Mutating an antibody against a cation:proton antiporter regulatory subunit

The target is a regulatory subunit of a cation:proton antiporter from Bacillaceae, or possibly one domain of it: MAFSDLIIEGCKVEKGAKSIGRTLGELAVRQNYDVTVIAIIKHNQDKLLNPGADALIEENDTLVLSGERNHLKKLSHQFL

The starting binder was an antibody Fv, a paired heavy-chain and light-chain variable domain: VH: EVQLVESGGGLVQPGGSLRLSCAASGFTFDDYVMSWVRQAPGKGLEWVSVITVTDKTHYADSVKGRFTISRHNSKNTLYLQMNSLRAEDTAVYYCARGPDSFDVWGQGTTVTVSS VL: DIVMTQSPSFLSASVGDRVTITCRASQGISSALAWYQQKPGKAPKLLIYAASRLESGVPSRFSGSGSGTEFTLTISSLQPEDFATYYCQQYKDYPRYTFGQGTKLEIK

The two are predicted to dock like this:
């Protein structure tokens, strides 16, 4: 029996990412991936703690994510 | 190259059943949220169902209770089990990559529900 | 459900024309809007997501604008291959996504 680790990880929003220009609510990351967004570190290094559904995702932001390691990987592949 | 190929469509009587398949290639299938979208003859597009990367599912009200979306990750295949089919289910059925803003589509498979 | 209404439903235009297609949402969807192109007998093709972001591989003559309830797809100079049906789609109301009824663009 194998278990996925629960982790907290910063994931960069790379150039061309599908999340760019969307809000957190539009991505539905909890519903689709069982992942929580703890914070967004903006590209100018401002930090948005406990961001709401209306928080905008921009190129070079870092999403601070918590969840199972494999779910974070999947979210990153599709949206980051 | 990224590709989705649907199959399993056909002619079926009202109340019948069909299972559609969608074979995926050219990407890591396990990592993607997948959807079914349909188009009735001469009509627009209608989202039907989604399956998440954690196998949670959602359905349009028009198919809830009759259709079941599923996936087999080791076979890179998405499925749609359609039961209790009705004439209004007649459509081309597309599998599509994503919960939204569908960036990859299959060619579609045609389902005709007719007496 | 959020109703998406496209205008016009039918449009006749010539190669080289500038074309504008409008999509109106029955309630605010911020920028959660995509545009698709569909040719007869073919699957839809994503053109624009997040109201204004061009999908990779889509010609730059396509552009999108708008937010809230009013959205526009513009083709700056029509090419022969652009004659198709165009659909808008909202994805604000997860998972109940809805599409506009379509705008058929035909050669004049």
């Amino acid at each position: 029996m194998a278990f996925s680790d629960l982790i907290i990880e910063g994931c960069k929003v790379e150039k061309g990412a599908k999340s760019i220009g969307r809000t957190l609510g539009e991505l539905a990351v909890r519903q689709n991936y069982d992942v929580t967004v703890i914070a967004i570190i903006k590209h100018n290094q401002d930090k948005l703690l406990n961001p709401g559904a209306d928080a905008l995702i921009e190129e070079n932001d870092t999403l601070v994510l918590s969840g199972e390691r494999n779910h974070l990987k999947k979210l990153s592949h599709q949206f980051l | 190259e990224v590709q989705l190929v649907e199959s399993g469509g056909g002619l079926v009587q009202p109340g019948g059943s069909l299972r559609l398949s969608c074979a995926a290639s050219g990407f890591t299938f396990d990592d993607y949220v997948m959807s079914w979208v349909r188009q009735a003859p001469g009509k627009g597009l209608e989202w039907v169902s989604v399956i998440t990367v954690t196998d949670k599912t959602h359905y349009a009200d028009s198919v809830k209770g009759r259709f079941t979306i599923s996936r087999h990750n080791s076979k890179n295949t998405l499925y749609l089990q359609m039961n209790s089919l009705r004439a209004e289910d007649t459509a081309v059925y597309y599998c599509a990559r994503g919960p939204d803003s569908f960036d990859v589509w299959g060619q579609g498979t045609t389902v005709t529900v007719s007496s | 459900d959020i109703v998406m209404t496209q205008s016009p439903s039918f449009l006749s235009a010539s190669v080289g024309d500038r074309v504008t297609i409008t999509c109106r949402a029955s309630q605010g969807i911020s920028s959660a809007l995509a545009w698709y192109q569909q040719k007869p007998g073919k699957a839809p093709k994503l053109l624009i997501y997040a109201a204004s972001r061009l999908e990779s591989g889509v010609p730059s003559r396509f552009s999108g604008s708008g937010s809230g309830t009013e959205f526009t797809l513009t083709i700056s100079s029509l090419q022969p291959e652009d004659f198709a049906t165009y659909y808008c789609q909202q994805y604000k109301d997860y998972p109940r996504y809805t599409f506009g009824q379509g705008t058929k663009l035909e050669i004049k």

The site combined helical target residues, including E26, Q31, N32, Y33, K74, H77 and Q78, with loop residues such as K18, I20, R22 and D34. At the start, heavy-chain CDR-H1 lay against K74, H77 and Q78, while CDR-H2 met N32, Y33 and D34. CDR-H3 reached K18, R22 and N32, and the light chain covered the stretch from K18 to N32.

Residues are numbered sequentially along each chain, not by an antibody convention. All structures and effects here came from computation, and none was measured in an experiment. A script chose the mutations, and each variant was built on and compared with the best design so far, called the working design.

Variant 1. With light-chain A50→L, predicted binding went down sharply. The alanine, in CDR-L2, had only grazed target I20, G21 and R22, and with leucine the complex could not be modeled confidently. There may be too little room beside this target loop for a larger side chain.

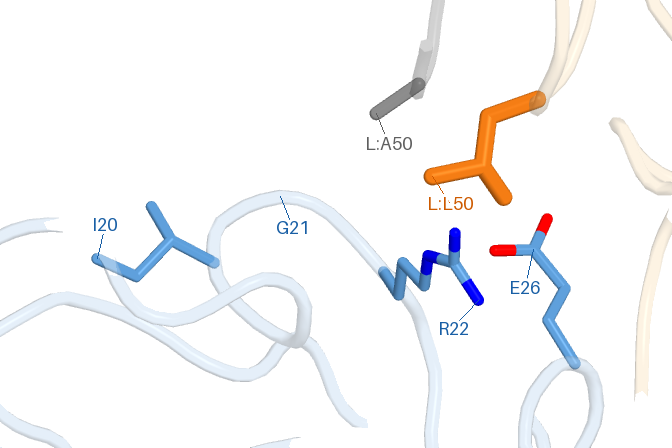
Light-chain A50→L beside target I20, G21, R22 and E26, with the old side chain in gray, the new one in orange and target residues in blue. The close-ups each come from a single predicted structure, whose polar contacts are dashed; only those that persist from model to model count as bonds in the text.

Variant 2. In terms of predicted binding, heavy-chain Y32→D was a large step backward. This CDR-H1 tyrosine had rested against target Q78, and the aspartate version gave no reliable binding geometry. A short, charged side chain probably could not replace the ring's broad surface against the helix.

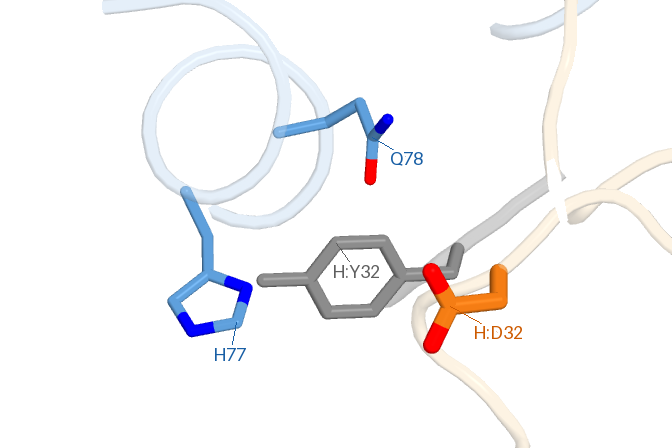
Heavy-chain Y32→D with target H77 and Q78.

Variant 3. Under light-chain Y91→S, modeled binding was better. The CDR-L3 tyrosine had packed against target R22, whereas serine only brushed E26, and heavy-chain P99 also eased away from target N32. These lost contacts do not explain a gain, though removing the ring may have relieved crowding. This became the working design.

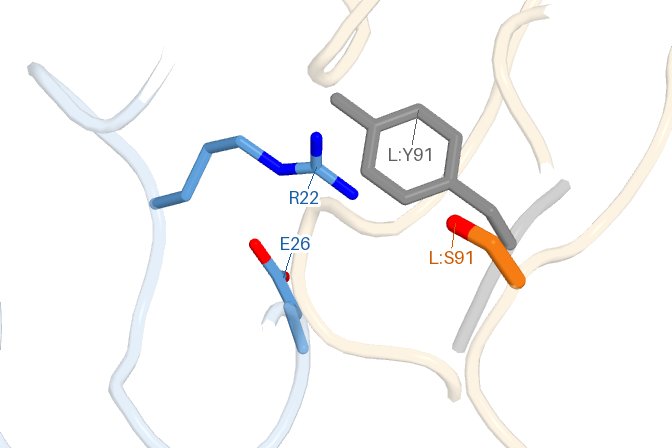
Light-chain Y91→S with target R22 and E26.

Variant 4. Our model estimated that light-chain K92→R left binding about the same. The CDR-L3 lysine had hardly reached target D54, and arginine formed a salt bridge with it. Meanwhile, light-chain S30 lost its hydrogen bond to target E26, which may have offset the new pairing. The lysine stayed.

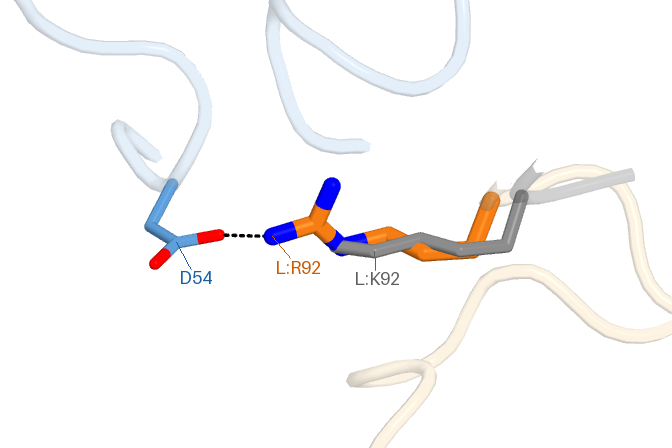
Light-chain K92→R with target D54.

Variant 5. When heavy-chain P99→S was modeled, the complex was destabilized. The CDR-H3 proline had lightly touched target N32 and Q78, and serine made similarly faint contact with those residues, L27 and F79. New contacts from light-chain Y49 to target R22 and light-chain K92 to target D54 did not rescue it. Proline restricts the backbone, so it may have been holding the loop in a useful shape, and it was retained.

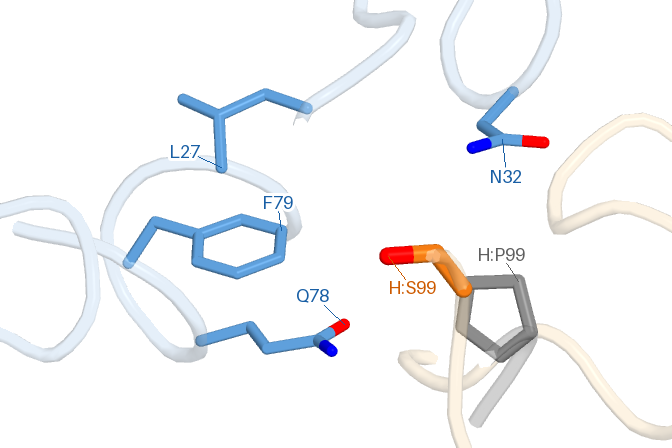
Heavy-chain P99→S with target L27, N32, Q78 and F79.

Variant 6. With heavy-chain D100→Q/light-chain Y94→E, predicted binding fell steeply. D100 had formed a salt bridge with target R22, while Y94 had lain across target A28, Q31 and N32 and hydrogen-bonded to N32. The variant had no trustworthy modeled complex. One mutation removed a charge and the other replaced a ring with a charge, but their effects could not be separated, and both were dropped.

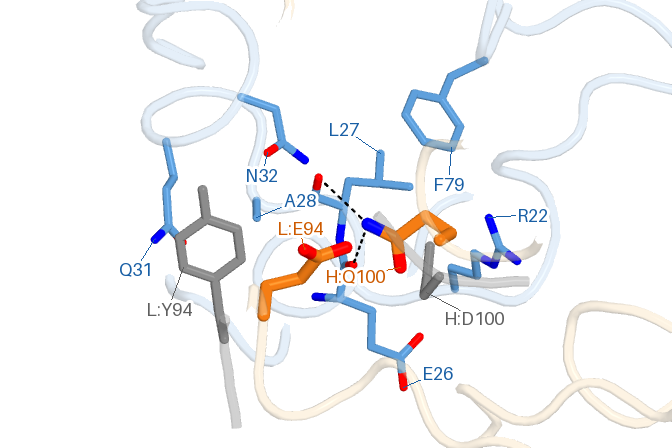
Heavy-chain D100→Q/light-chain Y94→E with target R22, E26, L27, A28, Q31, N32 and F79.

Variant 7. For predicted binding, heavy-chain D31→Y was an improvement over the working design. The CDR-H1 aspartate had touched target K74 and hydrogen-bonded to H77, whereas tyrosine packed against both. Nearby, heavy-chain D30 gained a salt bridge to K74, and heavy-chain Y32 and P99 settled against H77 and Q78, respectively. Covering the lysine's hydrocarbon stem and the histidine ring seemed to be worth more than the hydrogen bond. The mutation was carried forward.

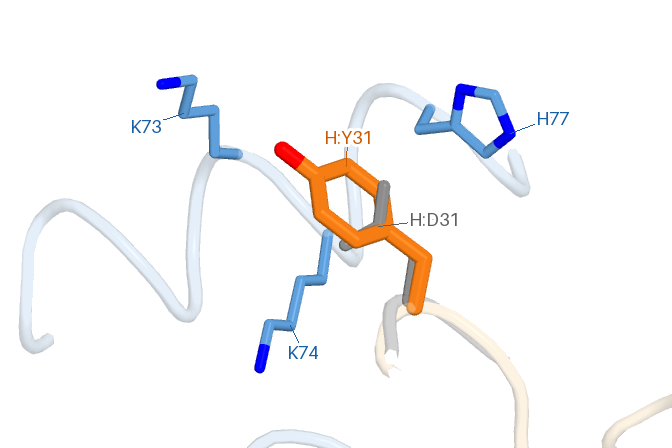
Heavy-chain D31→Y with target K73, K74 and H77.

Variant 8. Under heavy-chain Y31→H, computed binding was worse. Histidine kept the tyrosine's contacts with target K74 and H77, reached K73 and added a hydrogen bond to H77. However, heavy-chain Y32 lost its packing on H77, and heavy-chain P99 came away from target Q78 and F79. The smaller, more polar ring may have seated the neighboring residues less well, so tyrosine stayed.

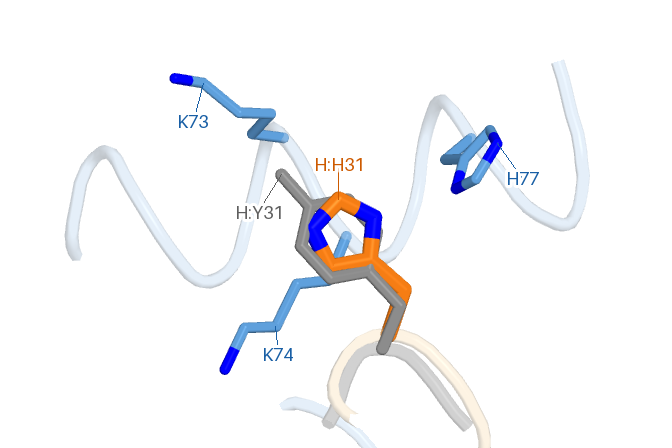
Heavy-chain Y31→H with target K73, K74 and H77.

Variant 9. Our model estimated that light-chain Y94→W boosted binding. Like tyrosine, tryptophan lay across target A28, Q31 and N32 and hydrogen-bonded to N32. With the same partners before and after, the likely advantage was a larger ring that covered the patch more fully while still offering a hydrogen-bond donor. W94 joined the working design.

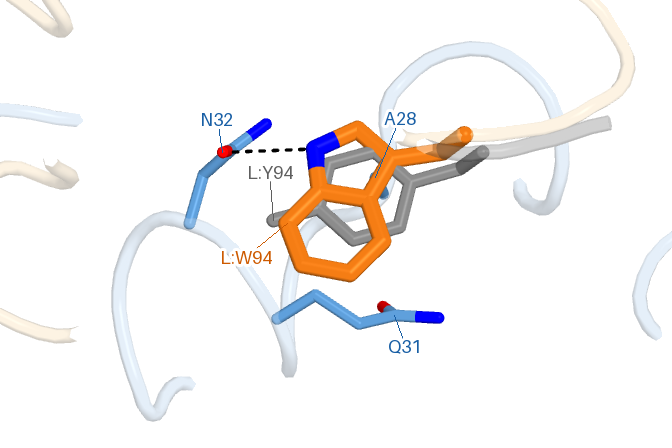
Light-chain Y94→W with target A28, Q31 and N32.

Variant 10. When light-chain S31→N was modeled, the complex was essentially unaffected. The CDR-L1 serine had skimmed target G21 and E26, and asparagine hydrogen-bonded to the G21 backbone. Other contacts shifted both ways: heavy-chain Y32 gained packing on target Q78, but light-chain S30 lost its bond to target E26, and heavy-chain D100 came close to the like charge of E26. These changes may have canceled out, and serine was kept.

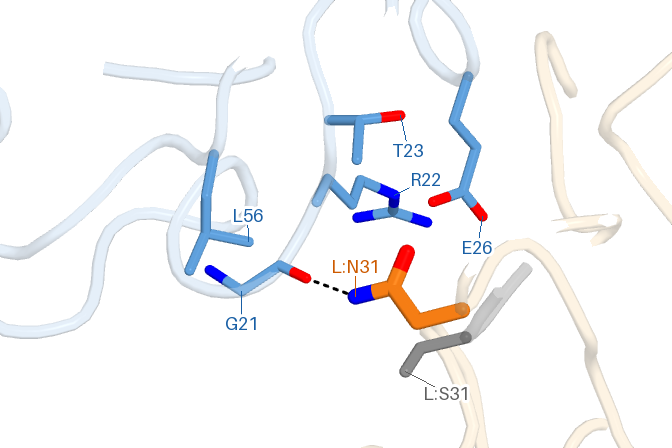
Light-chain S31→N with target G21, R22, T23, E26 and L56.

Variant 11. With heavy-chain P99→V, predicted binding dropped a long way. Proline by now packed against target Q78 and F79, whereas valine met L27, N32 and F79. Heavy-chain Y32 lost its hold on target H77, and heavy-chain D100 again approached target E26. Since both polar serine and hydrophobic valine fell short, proline's shape was probably what mattered, and it stayed.

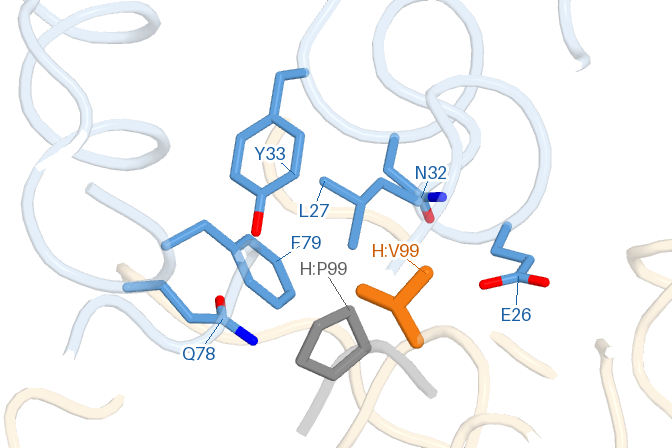
Heavy-chain P99→V with target E26, L27, N32, Y33, Q78 and F79.

Variant 12. In predicted binding, heavy-chain Y31→S was a major setback. Serine still touched target K74 but, unlike tyrosine, did not pack against H77. The salt bridge from heavy-chain D30 to K74 and the hydrogen bond from heavy-chain Y32 to H77 also disappeared. Despite new contacts with target R22 elsewhere, serine appeared too small to anchor CDR-H1 on the helix and was not adopted.

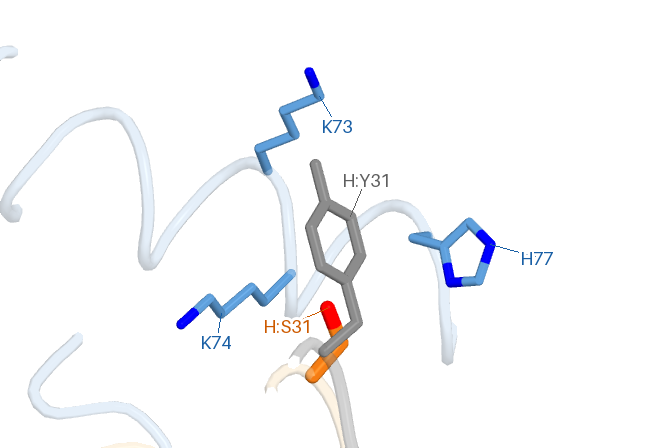
Heavy-chain Y31→S with target K73, K74 and H77.

Variant 13. Under light-chain S31→I, modeled binding was about the same. Isoleucine traded serine's faint contacts with target G21 and E26 for packing against R22, and light-chain R53 gained a hydrogen bond to the target G16 backbone. Neither a polar nor a hydrophobic replacement had made a clear difference, suggesting a tolerant position. The working design was unchanged.

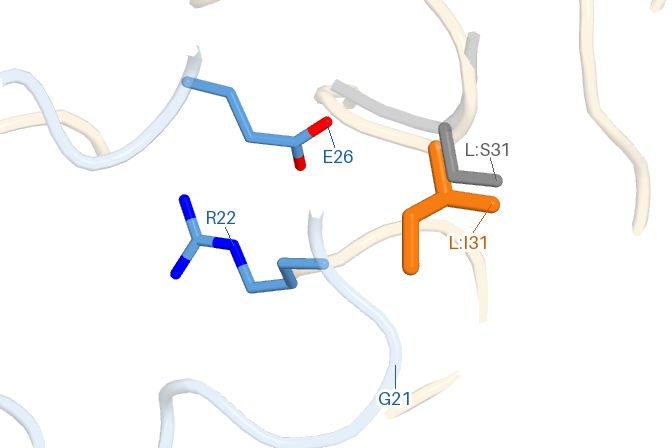
Light-chain S31→I with target G21, R22 and E26.

Variant 14. Our model estimated that light-chain A32→R greatly diminished binding. The CDR-L1 alanine had sat against target E26. Arginine might seem a natural partner for that glutamate, but it packed against G25 and E26 without forming a salt bridge. Hydrogen bonds from light-chain S30 to target E26, heavy-chain D30 to target K74 and heavy-chain Y32 to target H77 were lost. The long side chain may have nudged the whole antibody out of place, and alanine was kept.

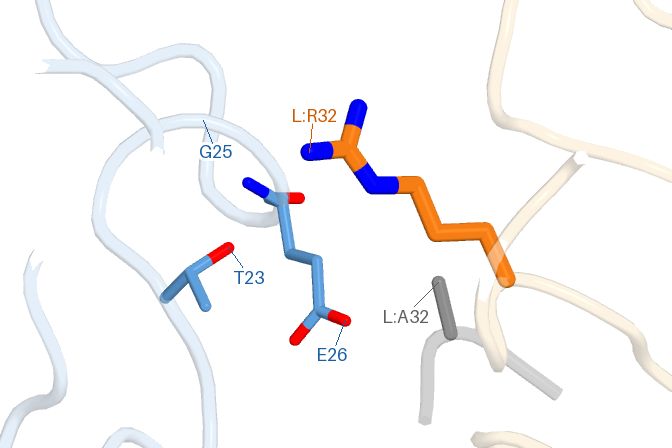
Light-chain A32→R with target T23, G25 and E26.

Variant 15. When the reversion heavy-chain Y31→D was modeled, the complex was strongly destabilized. Aspartate touched target K74 and recovered its hydrogen bond to H77, but gave up the tyrosine's packing on H77. Heavy-chain D30 lost its salt bridge and backbone hydrogen bond to K74, and heavy-chain Y32 lost its bond to H77. Once again a short, polar side chain seemed a poor fit here, and the reversion was discarded.

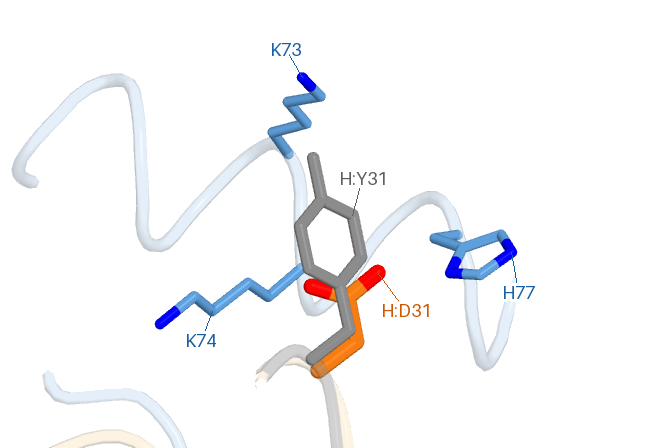
Heavy-chain Y31→D with target K73, K74 and H77.

Variant 16. With heavy-chain Y31→M/D100→G, predicted binding went up. Methionine packed against target K74 and H77 as tyrosine had, consistent with a preference for a large, mostly nonpolar side chain. Glycine gave up the salt bridge to target R22 and only brushed E26. Within CDR-H3, S101 gained a hydrogen bond to target R22 and the G98 backbone gained one to target Q78, while P99 lost its packing on Q78. Glycine may have let the loop adjust or removed an acid from near E26, but neither mutation was tested alone, so the credit belongs to the pair. Both were kept.

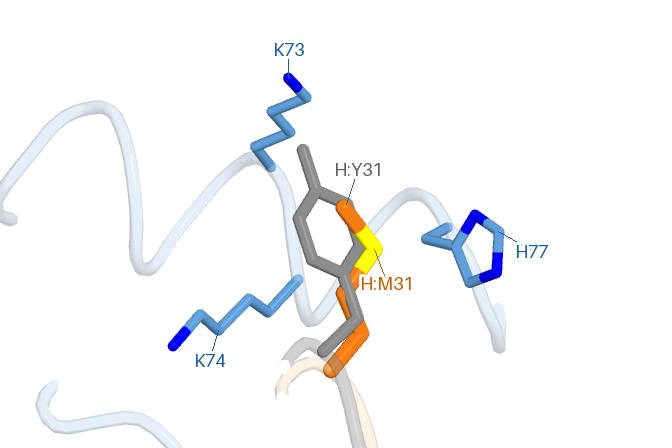
Heavy-chain Y31→M with target K73, K74 and H77.

Variant 16 was the best design overall, with a confidently modeled interface and far better predicted binding than the start. It carried heavy-chain D31→M/D100→G and light-chain Y91→S/Y94→W: VH: EVQLVESGGGLVQPGGSLRLSCAASGFTFDMYVMSWVRQAPGKGLEWVSVITVTDKTHYADSVKGRFTISRHNSKNTLYLQMNSLRAEDTAVYYCARGPGSFDVWGQGTTVTVSS VL: DIVMTQSPSFLSASVGDRVTITCRASQGISSALAWYQQKPGKAPKLLIYAASRLESGVPSRFSGSGSGTEFTLTISSLQPEDFATYYCQQSKDWPRYTFGQGTKLEIK

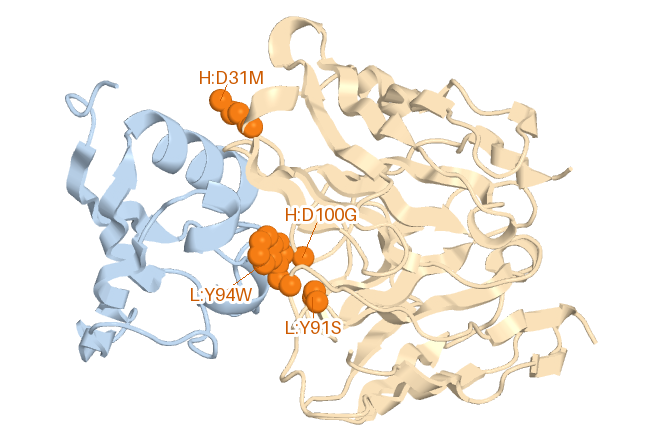
The final complex, with the target in pale blue, the binder in pale orange and the side chains that differ from the start as orange spheres.

For this target, the predictions favor broad side chains on two helical patches. Heavy-chain 31 did best with tyrosine or, alongside G100, methionine against target K74 and H77, with heavy-chain Y32 beside it on H77 and Q78. Light-chain 94 did best with tryptophan over target A28, Q31 and N32. Between these patches, the models favor proline at heavy-chain 99, next to target F79.

Near target I20 to E26, the predictions favor small side chains: alanine at light-chain 32 and 50, and serine at light-chain 91, which ended up hydrogen-bonded to E26. Light-chain 31 and 92 tolerated the substitutions tried, and the salt bridge from heavy-chain 100 to target R22 was dispensable in the final design. The modeled interface also rested on contacts that were never tested by mutation, including heavy-chain V53 on target N32, heavy-chain T54 and K56 on target D34, and light-chain E55 on target K18.

The models argue against small or strongly polar residues at heavy-chain 31, aspartate at heavy-chain 32, replacing heavy-chain P99, and bulk at light-chain 32 or 50. They also suggest that an added hydrogen bond or salt bridge is worth little if neighboring contacts are lost in making it.